Biochemist: A lone tyrosine stands among aliphatic and acidic side chains at this site on the target, the preprotein translocase subunit SecB from Listeriaceae.

The target sequence is: MESLELDLTIEQIRLTKVETNISVDKGSLSRKNEIEFSLGKGENNILLVTDKESIYDADTDNTLLYLEVEATYLIDGEFSGIEELSGDSEVRTHLTEPVLEQASLIVGFLTEKIFLSPMIVPPVELAVMEARIEKYLEEQGIENNRN

The starting binder, a nanobody, is: EVQLLESGGGLVQAGDSLRLSCAASGRTFDLVSTGWFRQAPGKEREFVAAINWGSGNTYYADSVKGRFTISRDNAKNTVYLQMNSLKPEDTAIYYCAAVSLDSPDGDSYEDLIRYWGQGTQVTVSS

Predicted structure:
């Protein structure tokens, strides 16, 4: 990453968790995701970036397919903490894109086999898009209306 | 791949209420935010309100804050705009607008809009 004094090399991407709750009938399907950054267990130079994908029934909020896809990076250089990587928008986008692309393919494959109807999801982090919306609206003088 | 259909517009008197609906169909699981813009004759289109599908966060233009309420019904893929205490100044065509995960980059919320409805007329007489 050119904006940091670090070199990050992707080592692998793995599907680490899959859970299904196959109901008799599904309604309208919805998708949400969350990205988690963590350091590798017992190793100082490993970054783990995990995309947690949920496909759920919009009518009931029941999760029908949950999966985790994990990218492993080798870190060369120094950094202050995970927040330096996960909090910088440009860095976060670069680090999350590979796992999001793989998760999109896996979701498409699994939904086709499980629900007989492939769900093609964009490889984008939902929270990042919502944060961008809030930023733009704040720049226009429009604040989030949560108490 | 998403179609937005507004309904609920009409002619009312100042002080009345109206509820607009925006029903989304198609590949709706990609939607991030749905909101409302309005355009009065001879004026630029302006932001009214928005709601984020994931977080449920809501946003209002100062001119409607306290009078309008945006809400969602996930089961129906529908967003509502409850408009109370209507004023002649609220007269406009109201457009439903949606941001999608595949929305283009831009410099504003309006630039992120991927899908627009055809609009519904709201007329408030004094």

How are the swaps judged?

Structural biologist: Both the structures and the changes in binding are computed predictions, with nothing measured at the bench. Each candidate is built on the best design so far, the incumbent, and compared with it. Numbering runs sequentially along each chain, without an antibody scheme.

Biochemist: What's the verdict on Asn52 to Leu, in the binder's CDR2?

Structural biologist: Neutral, with predicted binding about the same. Asn52 rests against the target's Glu130, and leucine also reaches Ile133 and Glu134. The extra contact brings no clear benefit, so the starting design stays the incumbent.

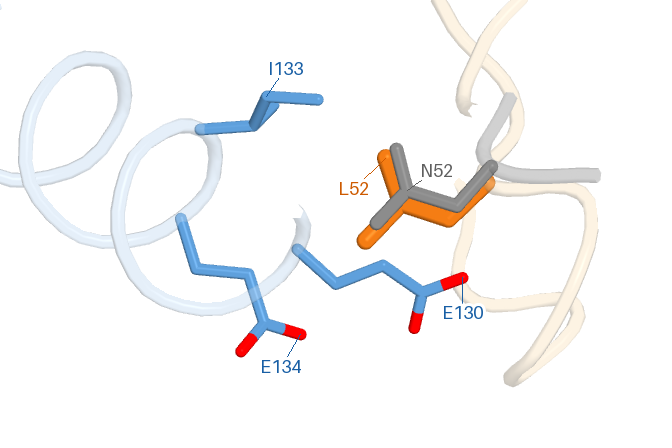
Asn52 to Leu, with the old side chain gray, the new one orange, and target residues Glu130, Ile133 and Glu134 blue. Throughout, dashed lines are the polar contacts of just the one model drawn; the description keeps to bonds found in a majority of the models.

Biochemist: Verdict on Tyr59 to Pro in CDR2, with Tyr109 to Gly in CDR3?

Structural biologist: Detrimental, by prediction. In the incumbent, both tyrosines touch the target's Leu137, with Tyr59 also covering Glu134, Glu143 and Asn144, and Tyr109 meeting Ile133. Removing two rings probably costs buried surface, but this candidate can't be placed reliably, and neither swap can be singled out.

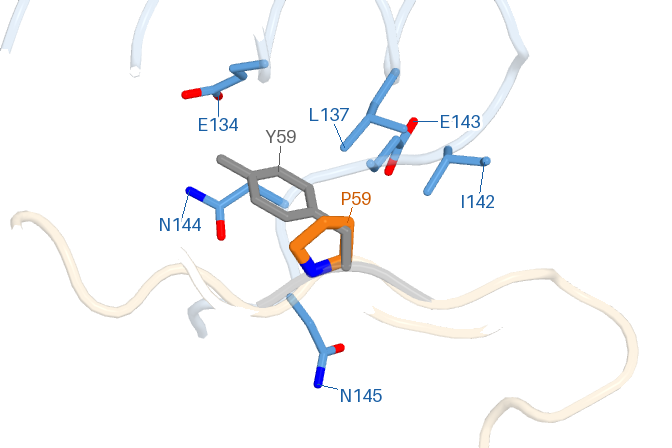
Tyr59 to Pro, overlaid on the incumbent's pose, near target residues Glu134, Leu137 and Ile142 through Asn145.

Biochemist: Rate Gly106 to Asn plus Leu112 to Arg, both in CDR3, as positive, negative, or null for affinity.

Structural biologist: Negative, most likely, as modelled. The backbone of Gly106 hydrogen-bonds to the target's Tyr136, while Leu112 lies against that tyrosine and Arg132. The new arrangement is uncertain. An arginine might repel the target's Arg132, or the loop might need glycine's flexibility.

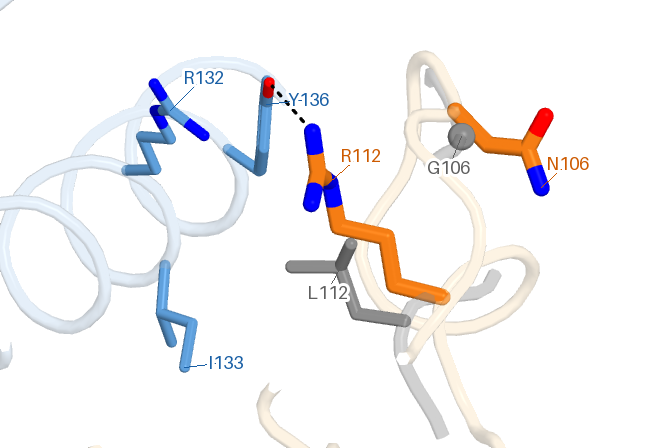
Gly106 to Asn and Leu112 to Arg, with target residues Arg132, Ile133 and Tyr136.

Biochemist: What's the verdict on Gly106 to Pro with Tyr109 to Phe?

Structural biologist: Unfavourable, with weaker binding predicted. Proline restricts the backbone and lacks an amide hydrogen, which could upset the bond to the target's Tyr136. Phenylalanine keeps the ring that meets the target's Ile133 and Leu137 but drops the hydroxyl. Without a dependable pose, either could be responsible.

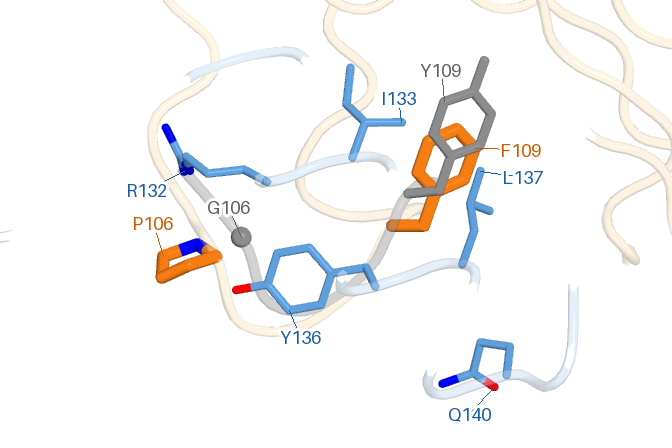
Gly106 to Pro and Tyr109 to Phe, with target residues Arg132, Ile133, Tyr136, Leu137 and Gln140.

Biochemist: Verdict on Gly54 to Arg and Tyr59 to Leu, both in CDR2?

Structural biologist: Strongly detrimental in the prediction. Gly54 bonds through its backbone to the target's Glu130, where arginine may not fit. Leucine may also be a poor substitute for the flat, polar-tipped Tyr59. Both are inferences, since the candidate's contacts are unresolved.

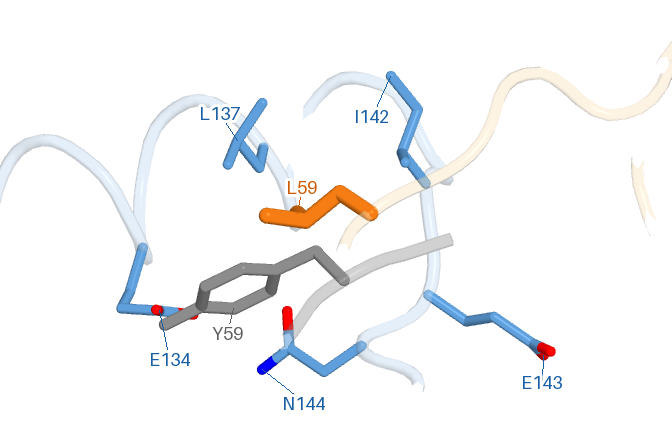
Tyr59 to Leu, with target residues Glu134, Leu137, Ile142, Glu143 and Asn144.

Biochemist: How does Asp107 to Asn, in CDR3, rate for affinity?

Structural biologist: Null is the expectation. Either side chain only grazes the target's Tyr136, so the charge here seems to matter little. The starting design remains the incumbent.

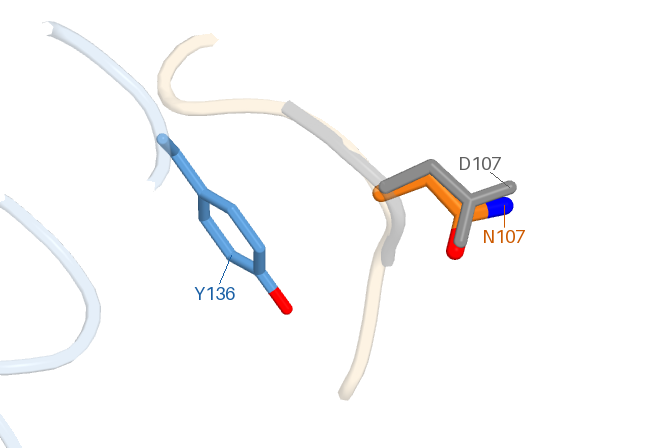
Asp107 to Asn, beside target residue Tyr136.

Biochemist: What's the verdict on Tyr59 to His with Asp107 to Glu?

Structural biologist: Neutral. Computed binding is essentially unchanged, and neither swap is kept. Histidine hydrogen-bonds to the target's Glu134, retains Leu137 and Asn144, and touches Ile142 in place of Glu143. The binder's Glu107 stays peripheral. Another polar ring seems able to stand in at position 59.

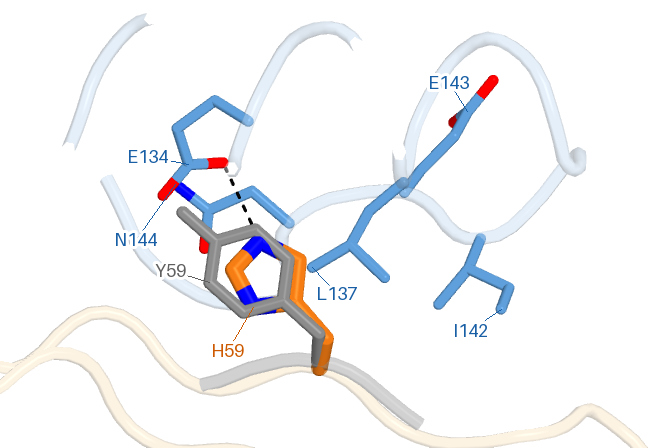
Tyr59 to His, with target residues Glu134, Leu137, Ile142, Glu143 and Asn144.

Biochemist: Verdict on Leu112 to Tyr?

Structural biologist: Neutral, as modelled, so leucine stays. Tyrosine keeps the contacts with the target's Arg132 and Tyr136, adds Ile133, and hydrogen-bonds to Arg132. Meanwhile CDR1 loses contacts with the target's Val121 and Pro122, which may offset the gain.

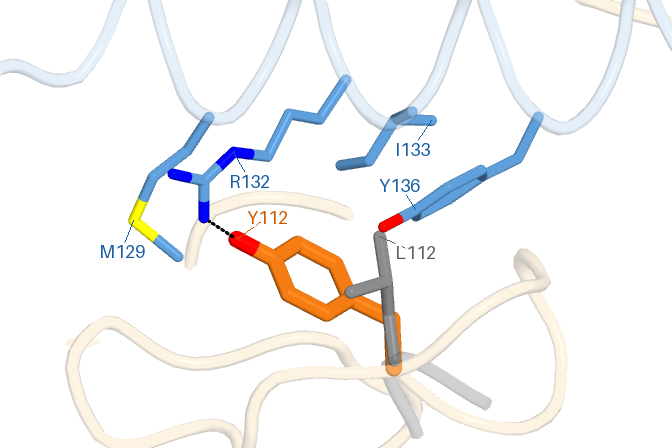
Leu112 to Tyr, with target residues Met129, Arg132, Ile133 and Tyr136.

Biochemist: Rate Asn52 to Phe as positive, negative, or null.

Structural biologist: Positive, most likely, for predicted affinity, and this becomes the incumbent. Where asparagine meets only the target's Glu130, phenylalanine spans Glu130, Ile133, Glu134 and Leu137 along one helix face. Leucine here falls short of Leu137, so the ring's wider nonpolar coverage may be the difference. The binder's Ser55 and Asn57 also gain hydrogen bonds to the target's Glu134, although its Asp105 loses a salt bridge to the target's Arg132.

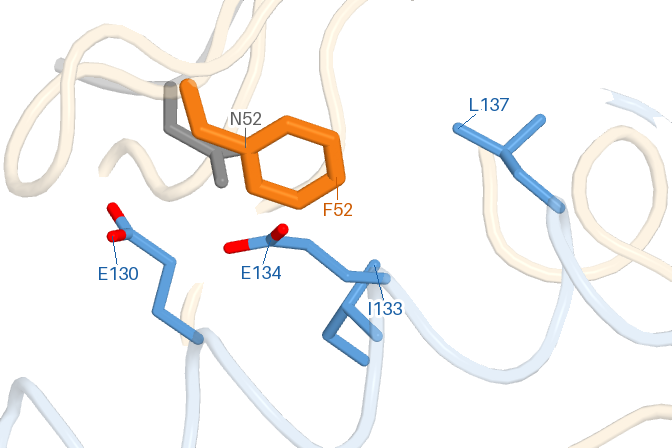
Asn52 to Phe, with target residues Glu130, Ile133, Glu134 and Leu137.

Biochemist: What's the verdict on Phe29 to Tyr in CDR1, with Asp105 to Pro in CDR3?

Structural biologist: Favourable: predicted binding improves, and both carry forward. Phe29 touches the target's Met119, and tyrosine adds Val121 and a hydrogen bond to the backbone of Ile120, suiting a nonpolar stretch with an available main chain. Position 105 makes no persistent contact before or after, though proline might stiffen the loop. The credit can't be divided.

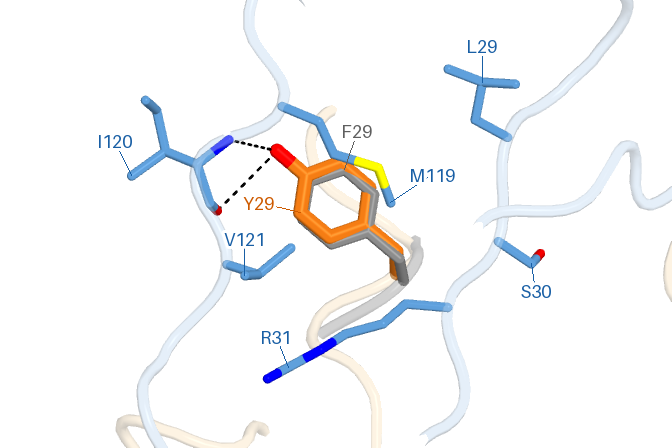
Phe29 to Tyr, with target residues Leu29 through Arg31 and Met119 through Val121.

Biochemist: Verdict on Val32 to Ala in CDR1, with Ser55 to Asn in CDR2?

Structural biologist: Beneficial, by prediction, and both join the incumbent. Asn55 keeps serine's backbone bond to the target's Glu130 and its hydrogen bond to Glu134, then adds another to Glu130. An amide is well suited to donating to neighbouring carboxylates. Alanine largely withdraws from the target's Glu130 and Ile133, where valine sits, perhaps making room. Either swap could supply the gain.

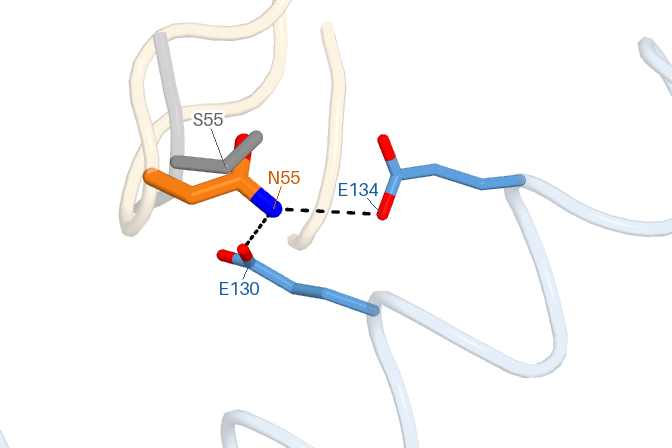
Ser55 to Asn, with target residues Glu130 and Glu134.

Biochemist: Rate Tyr59 to Pro with Gly106 to Arg for affinity.

Structural biologist: Negative, by a wide predicted margin. In the incumbent, Tyr59 hydrogen-bonds to the target's Glu134 and Glu138 and lies against Leu137 and Ile142 through Asn144. Proline retains only Leu137, and its neighbours lose contacts with the target's Asn144 and Asn145. Arg106 preserves the backbone bond to the target's Tyr136, so the contacts point toward position 59 without isolating it.

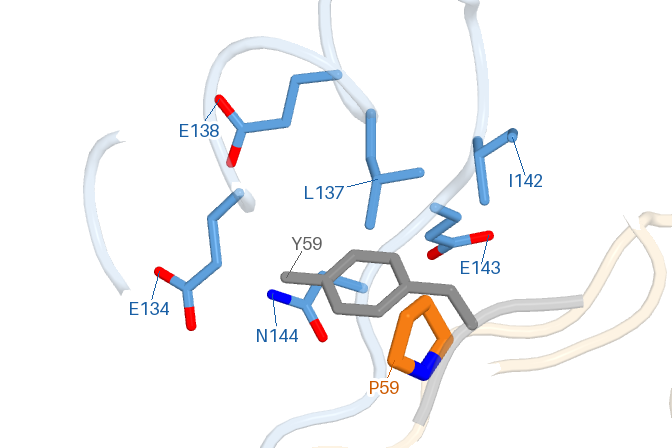
Tyr59 to Pro, with target residues Glu134, Leu137, Glu138 and Ile142 through Asn144.

Biochemist: What's the verdict on Asp30 to Gln in CDR1, with Tyr109 to Glu?

Structural biologist: Unfavourable, with weaker binding expected. Gln30 keeps the target's Pro122 and adds a bond to the backbone of Ile120. Glu109 hydrogen-bonds to the target's Tyr136 but gives up Ile133, Leu137 and a backbone bond to Gln140. Uncovering that nonpolar patch plausibly outweighs the new bonds, though the swaps are only judged together.

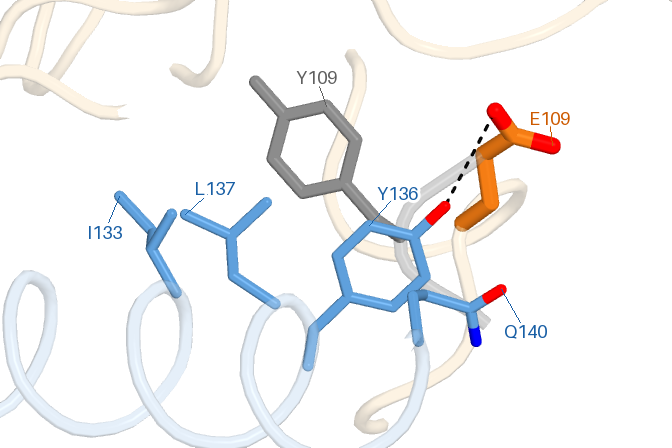
Tyr109 to Glu, with target residues Ile133, Tyr136, Leu137 and Gln140.

Biochemist: Verdict on Leu112 to Trp?

Structural biologist: Neutral in the prediction, so the incumbent stands. Leucine now touches the target's Ile133 and Tyr136, and tryptophan adds Met129 and Arg132. As with tyrosine here, more contact brings no clear reward, and the contacts don't show why.

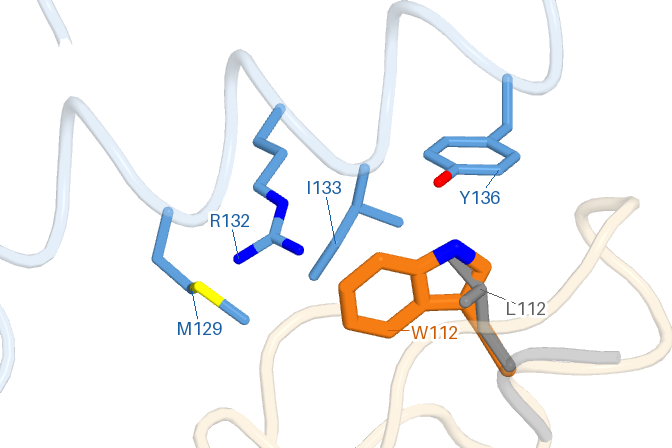
Leu112 to Trp, with target residues Met129, Arg132, Ile133 and Tyr136.

Biochemist: Rate Phe52 to Tyr as positive, negative, or null.

Structural biologist: Strongly negative for modelled affinity. Tyrosine gains a hydrogen bond to the backbone of the target's Glu130 and still touches Glu130 and Ile133, but loses Glu134 and Leu137. The binder's Gly54 and Asn55 both lose their backbone bonds to that same Glu130. Accommodating one hydroxyl apparently shifts the ring and unsettles the loop.

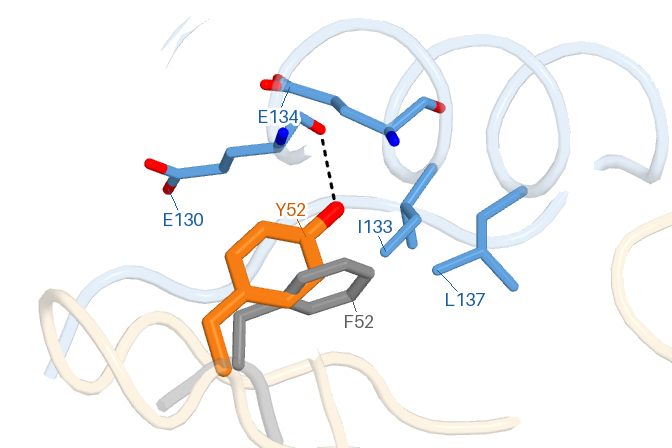
Phe52 to Tyr, with target residues Glu130, Ile133, Glu134 and Leu137.

Biochemist: Which design comes out best overall?

Structural biologist: The one carrying Phe29 to Tyr, Val32 to Ala, Asn52 to Phe, Ser55 to Asn and Asp105 to Pro. It is predicted to bind far better than the start, with a confidently modelled interface.

Its sequence is: EVQLLESGGGLVQAGDSLRLSCAASGRTYDLASTGWFRQAPGKEREFVAAIFWGNGNTYYADSVKGRFTISRDNAKNTVYLQMNSLKPEDTAIYYCAAVSLDSPPGDSYEDLIRYWGQGTQVTVSS

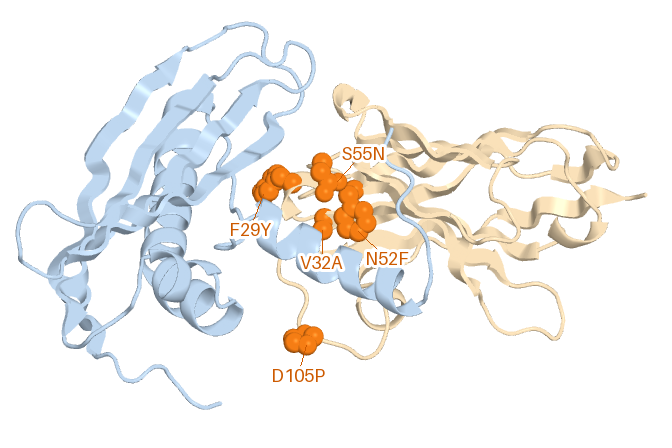
The whole final complex, with the target pale blue, the binder pale orange, and side chains that differ from the start as orange spheres.

Biochemist: So what does this target want from a binder?

Structural biologist: The predictions favour nonpolar cover over the target's Ile133 and Leu137, bordered by hydrogen bonds to its Glu130 and Glu134. On the binder, that means phenylalanine at 52, the only gain traced to a single swap, tyrosine at 109, and a polar ring at 59, where tyrosine and probably histidine serve. Asparagine at 55 is favoured alongside alanine at 32. So is tyrosine at 29, which engages the target's Met119 through Val121, alongside proline at 105.

They argue against tyrosine at 52 and, from paired swaps only, against removing the rings at 59 and 109, replacing the glycines at 54 and 106, or placing arginine at 112. Leucine suffices at 112, and conservative swaps at 107 make little predicted difference. An added hydrogen bond appears to be a poor trade when it pulls a ring off the target's Leu137.